# Mutating a minibinder against TsaE

The target is the tRNA threonylcarbamoyladenosine biosynthesis protein TsaE from Synechococcales: MKSWLADAAATEDLGRDLINRLLPGANATEPLPGPATLPVLLLRGALGAGKTCLTRGLARGLGIEEPITSPTFALAQHYSGWRHGTETALVHLDLYRLEQPAAADELFLQEQEQAEERGALLVVEWPERLSFTPPGSWTVQLEIVAEGRLARLSAATAP

The starting design is a 94-residue minibinder: DRRHLRRVRFGLEESDLPEIERLAARWDIVDDGDLRRLLARAVSVRVKADDEEASITVTIEVRDTGDPAADGELALMIAVGEYLRYLAERRRRQ

Computed backbone of the complex, before any changes:
């Protein structure tokens, strides 16, 4: 899927719409396969490409009202919200500072285990730090273009 | 419903020390008593050290008080204090 994004609001709207695709109800427009699997969302793109705006949109779609923040030194942050009468959760990882793949992999696996236990959406910035591509993940590639951003959504293939 | 916890995980290492010291000065985090006061406001704090890298990972849970900026600042203050305590302890072992 490709989307042209004119501004930050369009990027946030994409995030909200992705939640409807990732957590489909009975009347979802494009339900994802695999009812027992909640994908890990990998955000690729240069600094300033809109990853934070996209993350805010994802949080809004999950009914998370607290602001998405980026405190100094933060590697992982956990958020909670409420959607359709059910508690939701989002775990936001930023792997930028973990230059050693072993450290990035360790953090990711620890947070993935916790996210699975909570049923949380795991959102990963700078997945390039990982030594592997998480199975069953979805990737959003954000590119800066002349008059906005271009977003590409793709699913990881089966191993 | 107000029992939601905010969890944040920080990574602090030796190359961060100039910023860590600047933040500690801003918040007047000087000694173990200062850190103890901050820790009393947290629900849980876990520290994992890597002595070869002179680094720590700090996982902090604080209560969601309805002020996310203040809640996040408390977590960062604790992380800063924990790193300075880690360095002091590491120096005594060498």
């Amino acid at each position: 899927m490709k989307s042209w994004l004119a501004d930050a609001a369009a990027t946030e709207d994409l995030g909200r719409d992705l939640i409807n695709r990732l957590l489909p109800g009975a009347n979802a427009t494009e339900p994802l396969p695999g009812p027992a699997t909640l994908p890990v969302l990998l955000l690729r793109g240069a600094l300033g490409a809109g990853k934070t705006c996209l993350t805010r949109g994802l949080a809004r779609g999950l009914g998370i009202e607290e602001p998405i923040t980026s405190p100094t030194f933060a590697l992982a942050q956990h958020y909670s919200g409420w959607r359709h009468g059910t508690e939701t959760a989002l775990v936001h990882l930023d792997l930028y500072r973990l230059e050693q793949p072993a450290a990035a992999d360790e953090l990711f696996l620890q947070e993935q285990e916790q996210a699975e236990e909570r049923g949380a959406l795991l959102v990963v910035e700078w997945p390039e730090r990982l030594s592997f591509t998480p199975p069953g993940s979805w990737t959003v590639q954000l590119e800066i273009v002349a008059e906005g951003r271009l977003a590409r959504l793709s699913a990881a293939t089966a191993p | 419903d107000r029992r939601h916890l905010r969890r944040v995980r920080f990574g602090l290492e030796e190359s961060d020390l100039p910023e860590i010291e600047r933040l500690a000065a801003r918040w007047d985090i000087v000694d173990d008593g200062d850190l103890r006061r901050l820790l009393a406001r947290a629900v849980s704090v876990r520290v994992k050290a890597d002595d070869e890298e002179a680094s720590i990972t700090v996982t902090i849970e604080v209560r969601d008080t309805g002020d996310p900026a203040a809640d996040g600042e408390l977590a960062l203050m604790i992380a800063v204090g924990e790193y300075l305590r880690y360095l002091a302890e590491r120096r005594r072992r060498q």

The site centers on a target strand running from Leu75 to His78, which pairs with the binder's first strand through backbone hydrogen bonds. Nearby target loops present Phe73, Arg97 and Glu66, while a helical stretch supplies Glu106, Leu107, Gln110, Glu111 and Gln114.

Nothing here is measured in a laboratory: the structures are predicted, and each effect is judged by computation. Every round mutates the running best and is compared with it.

## Round 1: D16W and L76V

When D16W and L76V are applied, contact with the target should weaken. In the starting binder, Asp16 in helix 1 and Leu76 in helix 3 both rest against target Phe73, and Asp16 forms a salt bridge with target Arg97. The variant cannot be placed reliably. Added bulk on one side of Phe73 or reduced bulk on the other may spoil the fit, but the effects cannot be separated. Neither mutation is kept.

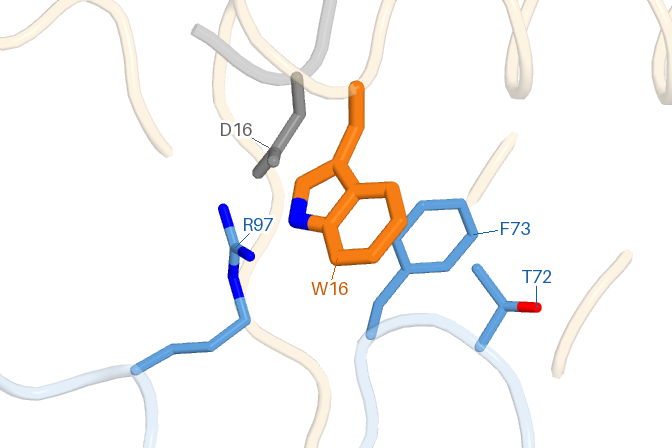
D16W near target Thr72, Phe73 and Arg97, with the old side chain gray, the new one orange and target residues blue. These views use one predicted model apiece and draw its polar contacts as dashes; a bond that most other predictions lack is treated as absent in the text.

## Round 2: V8W

V8W is predicted to leave the complex about as stable as before. Binder Val8, in strand 1, only grazes target Ala74, Ala76 and Gln77. Tryptophan lies against Gln77 and hydrogen bonds to it, while binder Arg6 and Arg9 gain packing on target Glu66 and Ala76, respectively. Extra contacts need not make a better design, and Val8 stays.

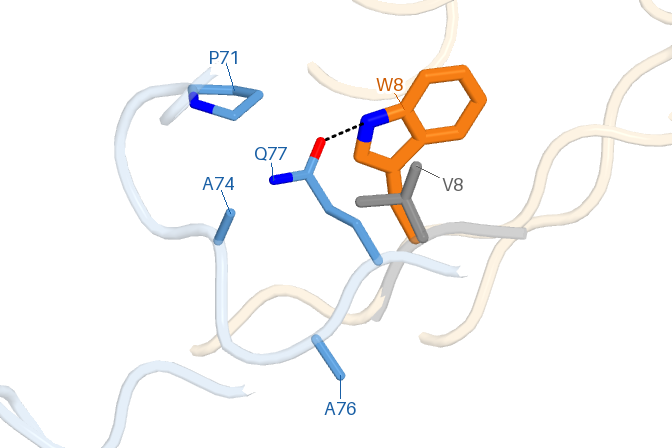
V8W beside target Pro71, Ala74, Ala76 and Gln77.

## Round 3: E19W

With E19W, predicted binding worsens sharply. Binder Glu19, in helix 1, lies against target Phe73, and the variant has no dependable bound structure. A rigid indole may crowd a space that the flexible glutamate fits. Glu19 is retained.

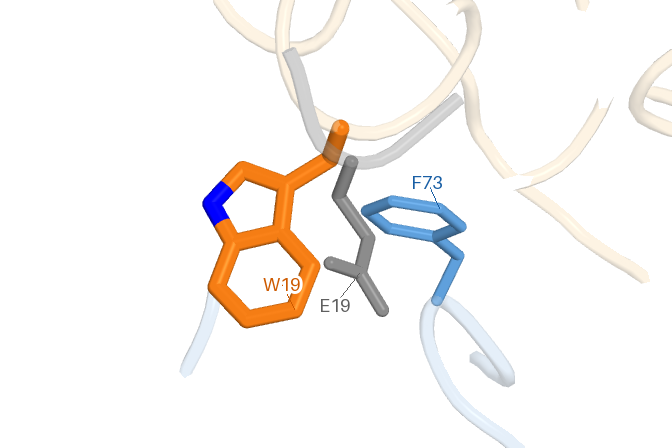
E19W beside target Phe73.

## Round 4: R6N and R9W

When R6N and R9W are applied, contact with the target should weaken greatly. Both arginines lie in binder strand 1. Arg6 forms a salt bridge with target Glu66, while Arg9 pairs with the target strand and reaches Leu107, Gln110 and Glu111. The variant's placement is uncertain. Lost charge pairing or tryptophan's bulk could be responsible, and neither mutation can be blamed alone. Both are dropped.

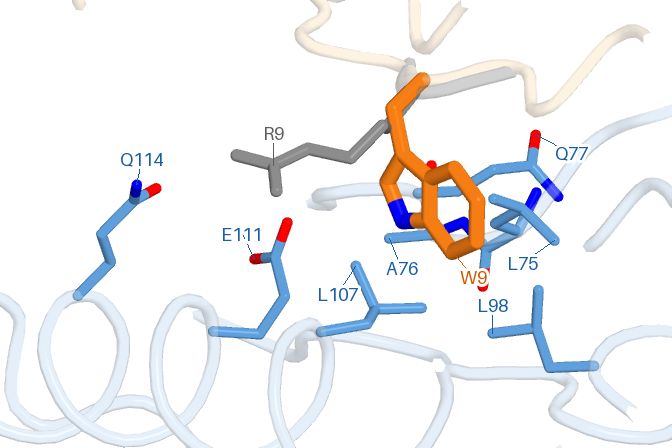
R9W, laid onto the earlier design's pose, near target Leu75, Ala76, Leu107 and Glu111.

## Round 5: F10D

The computed outcome of F10D is a much less stable complex. Binder Phe10, in strand 1, packs against target Phe73 and Ala74, whereas the aspartate variant finds no convincing position. Trading an aromatic ring for a carboxylate probably removes hydrophobic packing and adds a charge that is costly to bury. Phe10 stays.

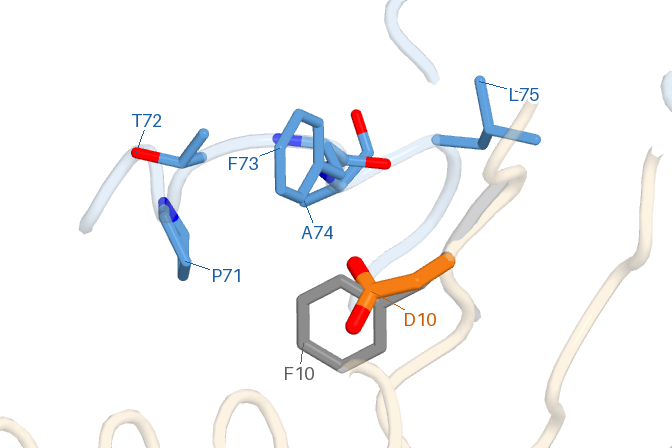
F10D, laid onto the earlier design's pose, near target Phe73 and Ala74.

## Round 6: D16A

With D16A, predicted binding holds. Alanine still touches target Phe73, but the salt bridge to target Arg97 disappears, as do the links from binder Gly11 and Glu13 to that arginine. These polar contacts appear dispensable, so losing the Asp16 bridge is unlikely to explain round 1. The running best is unchanged.

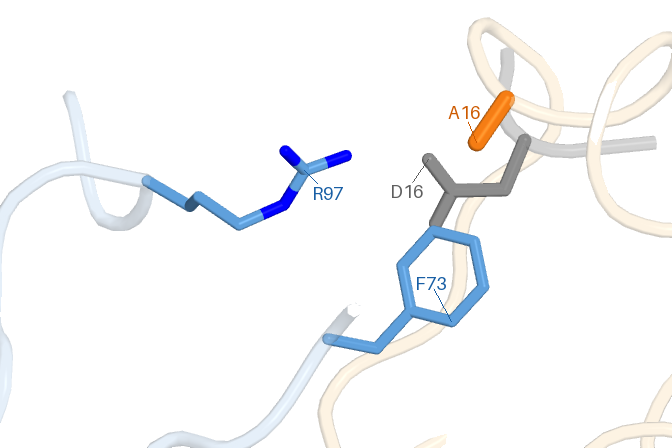
D16A beside target Phe73 and Arg97.

## Round 7: L12A

When L12A is applied, contact with the target should weaken. Binder Leu12, in strand 1, is another neighbor of target Phe73. The variant yields no reliable pose, but alanine is plausibly too short to cover the ring. Leu12 is retained.

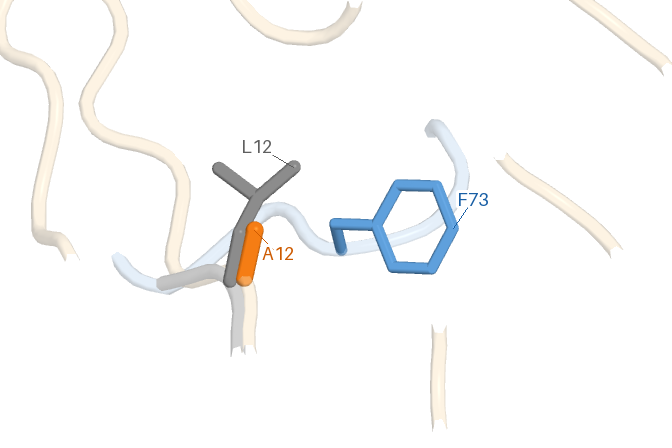
L12A beside target Phe73.

## Round 8: D28G and T57I

Together, D28G and T57I are predicted to stabilize the complex. Binder position 28, in a loop, makes no lasting target contact as either residue. In strand 3, Thr57 also makes none, but Ile57 packs against target Leu75. Binder Arg9 additionally settles against target Ala76 and Glu111. The new hydrophobic contact is a plausible cause, although neither mutation is tested alone. Both enter the running best.

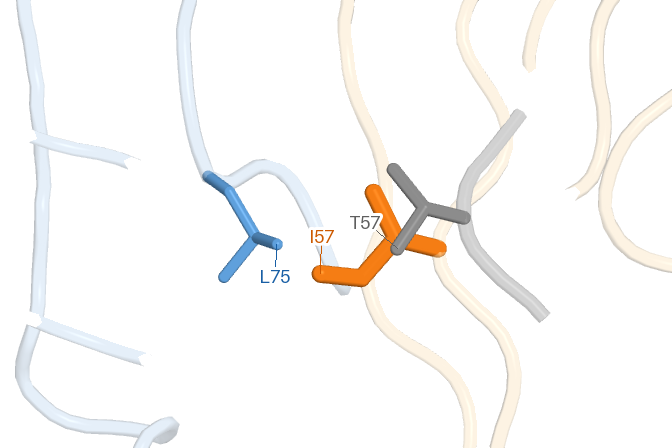
T57I beside target Leu75.

## Round 9: L23E

With L23E, predicted binding worsens. Binder Leu23, in helix 1, only brushes target Phe73, and glutamate makes no persistent contact. So small a loss explains little; the charge may instead disturb the binder's nonpolar packing near the ring. Leu23 stays.

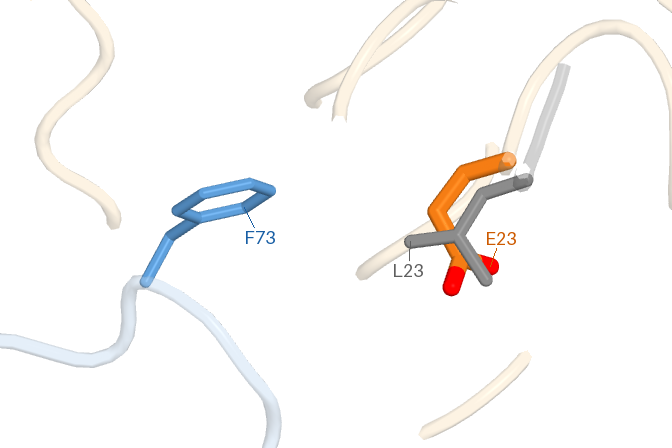
L23E near target Phe73.

## Round 10: G72L

When G72L is applied, contact with the target should strengthen greatly. Binder Gly72, in helix 3, has no sustained target contact, and leucine only skims target Thr69, Pro71 and Gln77. These light touches hardly account for the size of the gain. Leucine favors helices more than glycine does, so it may steady this one or fill a gap. G72L is carried forward.

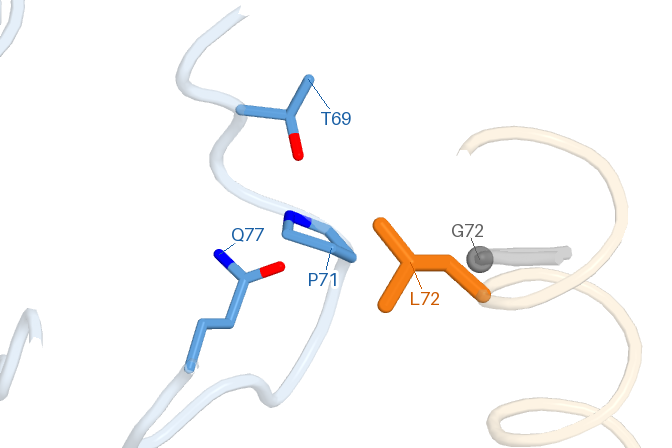
G72L near target Thr69, Pro71 and Gln77.

## Round 11: R9V

The computed outcome of R9V is a much more stable complex. Valine preserves the backbone hydrogen bonds to target Leu75 and Ala76 and the packing on Ala76 and Leu107, and it adds packing on Leu75. It gives up arginine's contacts with target Gln110 and Glu111. Binder Arg7 takes over the Glu111 salt bridge and trades its hydrogen bond to target Gln114 for packing.

A compact, β-branched residue probably suits both the strand and this nonpolar patch. R9V joins the running best.

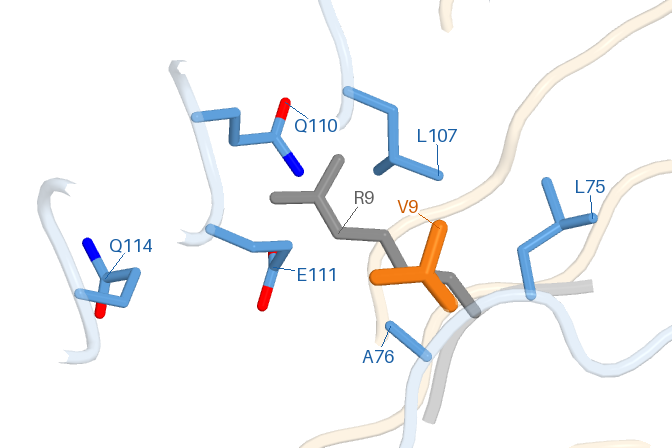
R9V among target Leu75, Ala76, Leu107, Gln110 and Glu111.

## Round 12: P68V

With P68V, predicted binding holds. At this position in binder helix 3, proline and valine both lean on target Glu66, so the two small nonpolar side chains seem interchangeable. Pro68 stays.

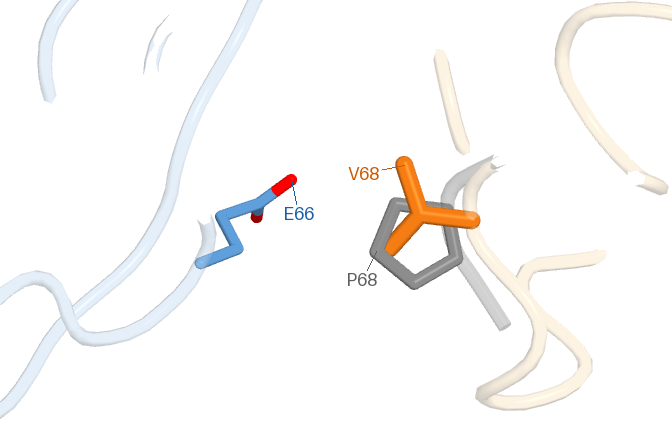
P68V beside target Glu66.

## Round 13: E13H

When E13H is applied, binding should persist essentially unchanged. Glu13, in a binder loop, forms a salt bridge with target Arg97, which histidine scarcely reaches. As in round 6, pairing with Arg97 appears to add little. The mutation is not kept.

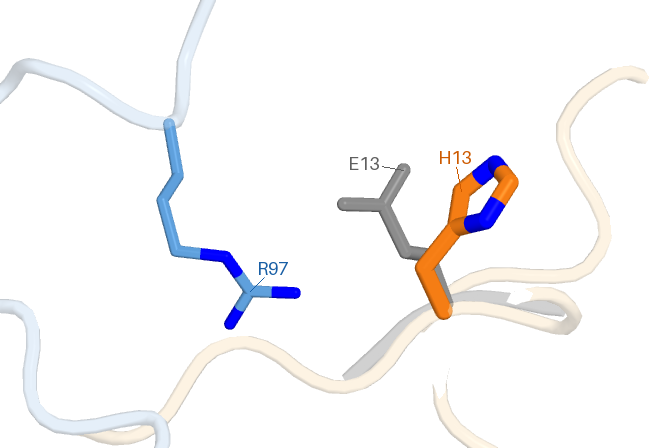
E13H near target Arg97.

## Round 14: R7S

R7S is predicted to leave the stability of the complex about the same. In binder strand 1, serine keeps the backbone hydrogen bonding and packing with target His78 but loses arginine's contacts with target Glu111 and Gln114. Strand pairing may matter more here than side-chain reach. The running best retains Arg7.

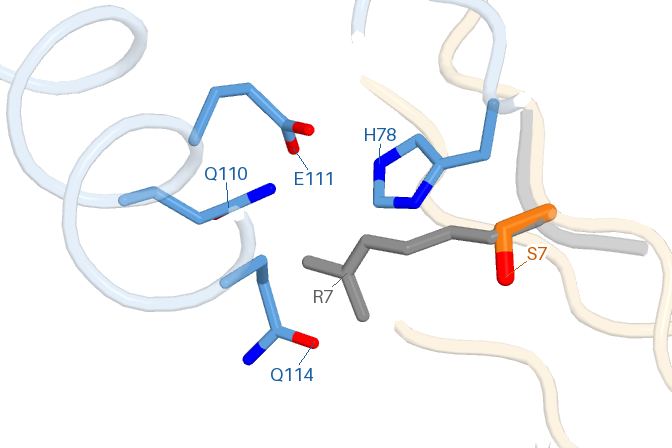
R7S near target His78, Gln110, Glu111 and Gln114.

## Round 15: V9R and K48E

With V9R and K48E, predicted binding worsens sharply. Binder Arg9 regains target Gln110 and Glu111 but loses packing on Leu75, and binder Arg7 and Glu13 lose their salt bridges. In binder strand 2, Lys48 packs and pairs with target Glu106, whereas Glu48 puts two negative charges close together.

V9R undoes the large gain of round 11 and could suffice to explain the decline. Repulsion may add to it, but K48E is not tested alone. Both mutations are dropped.

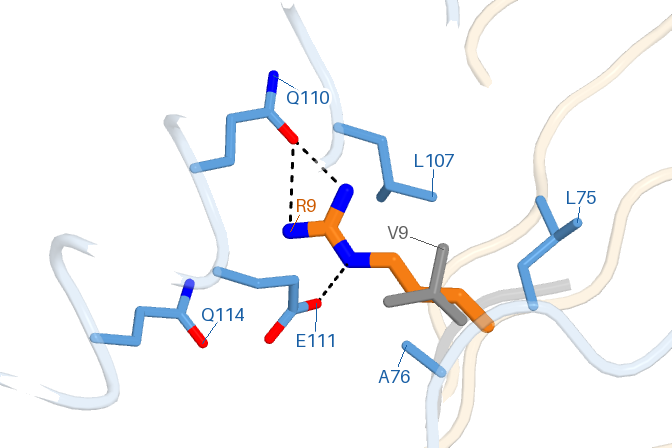
V9R among target Leu75, Ala76, Leu107, Gln110 and Glu111.

## The design with R9V, D28G, T57I and G72L

The overall best comes from round 11 and is predicted to bind far better than the start: DRRHLRRVVFGLEESDLPEIERLAARWGIVDDGDLRRLLARAVSVRVKADDEEASIIVTIEVRDTGDPAADLELALMIAVGEYLRYLAERRRRQ

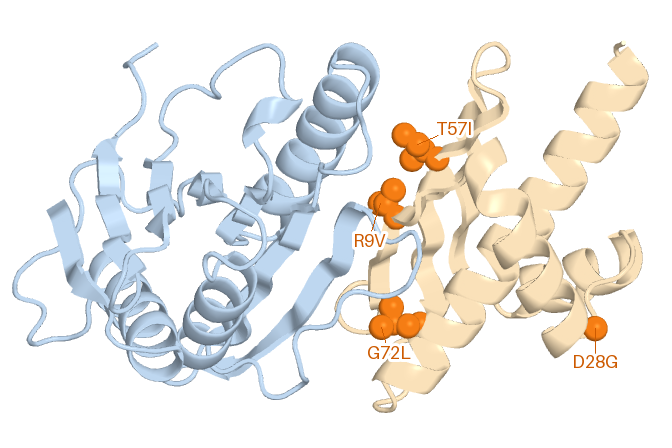
The final complex, with the target pale blue, the binder pale orange and side chains that differ from the start as orange spheres.

## What TsaE wants from a binder

The predictions favor a binder strand whose positions 7, 9 and 11 pair with the target backbone between Phe73 and His78. They also favor a close fit around target Phe73, with aromatic Phe10 and aliphatic Leu12 supported by binder Glu19, Ile20, Leu23 and Leu76. Near target Leu75, the preferred binder has a compact, nonpolar Val9, along with Ile57, whose benefit is seen only together with D28G. In helix 3, leucine is strongly favored over glycine at position 72.

The salt bridges from binder positions 7, 13 and 16 each appear expendable. Those from binder Arg6 and Lys48 are prudent to keep, though neither is tested alone. The predictions argue against acidic residues at binder positions 10 and 23, shortening Leu12 to alanine, tryptophan at 19, and arginine in place of valine at 9.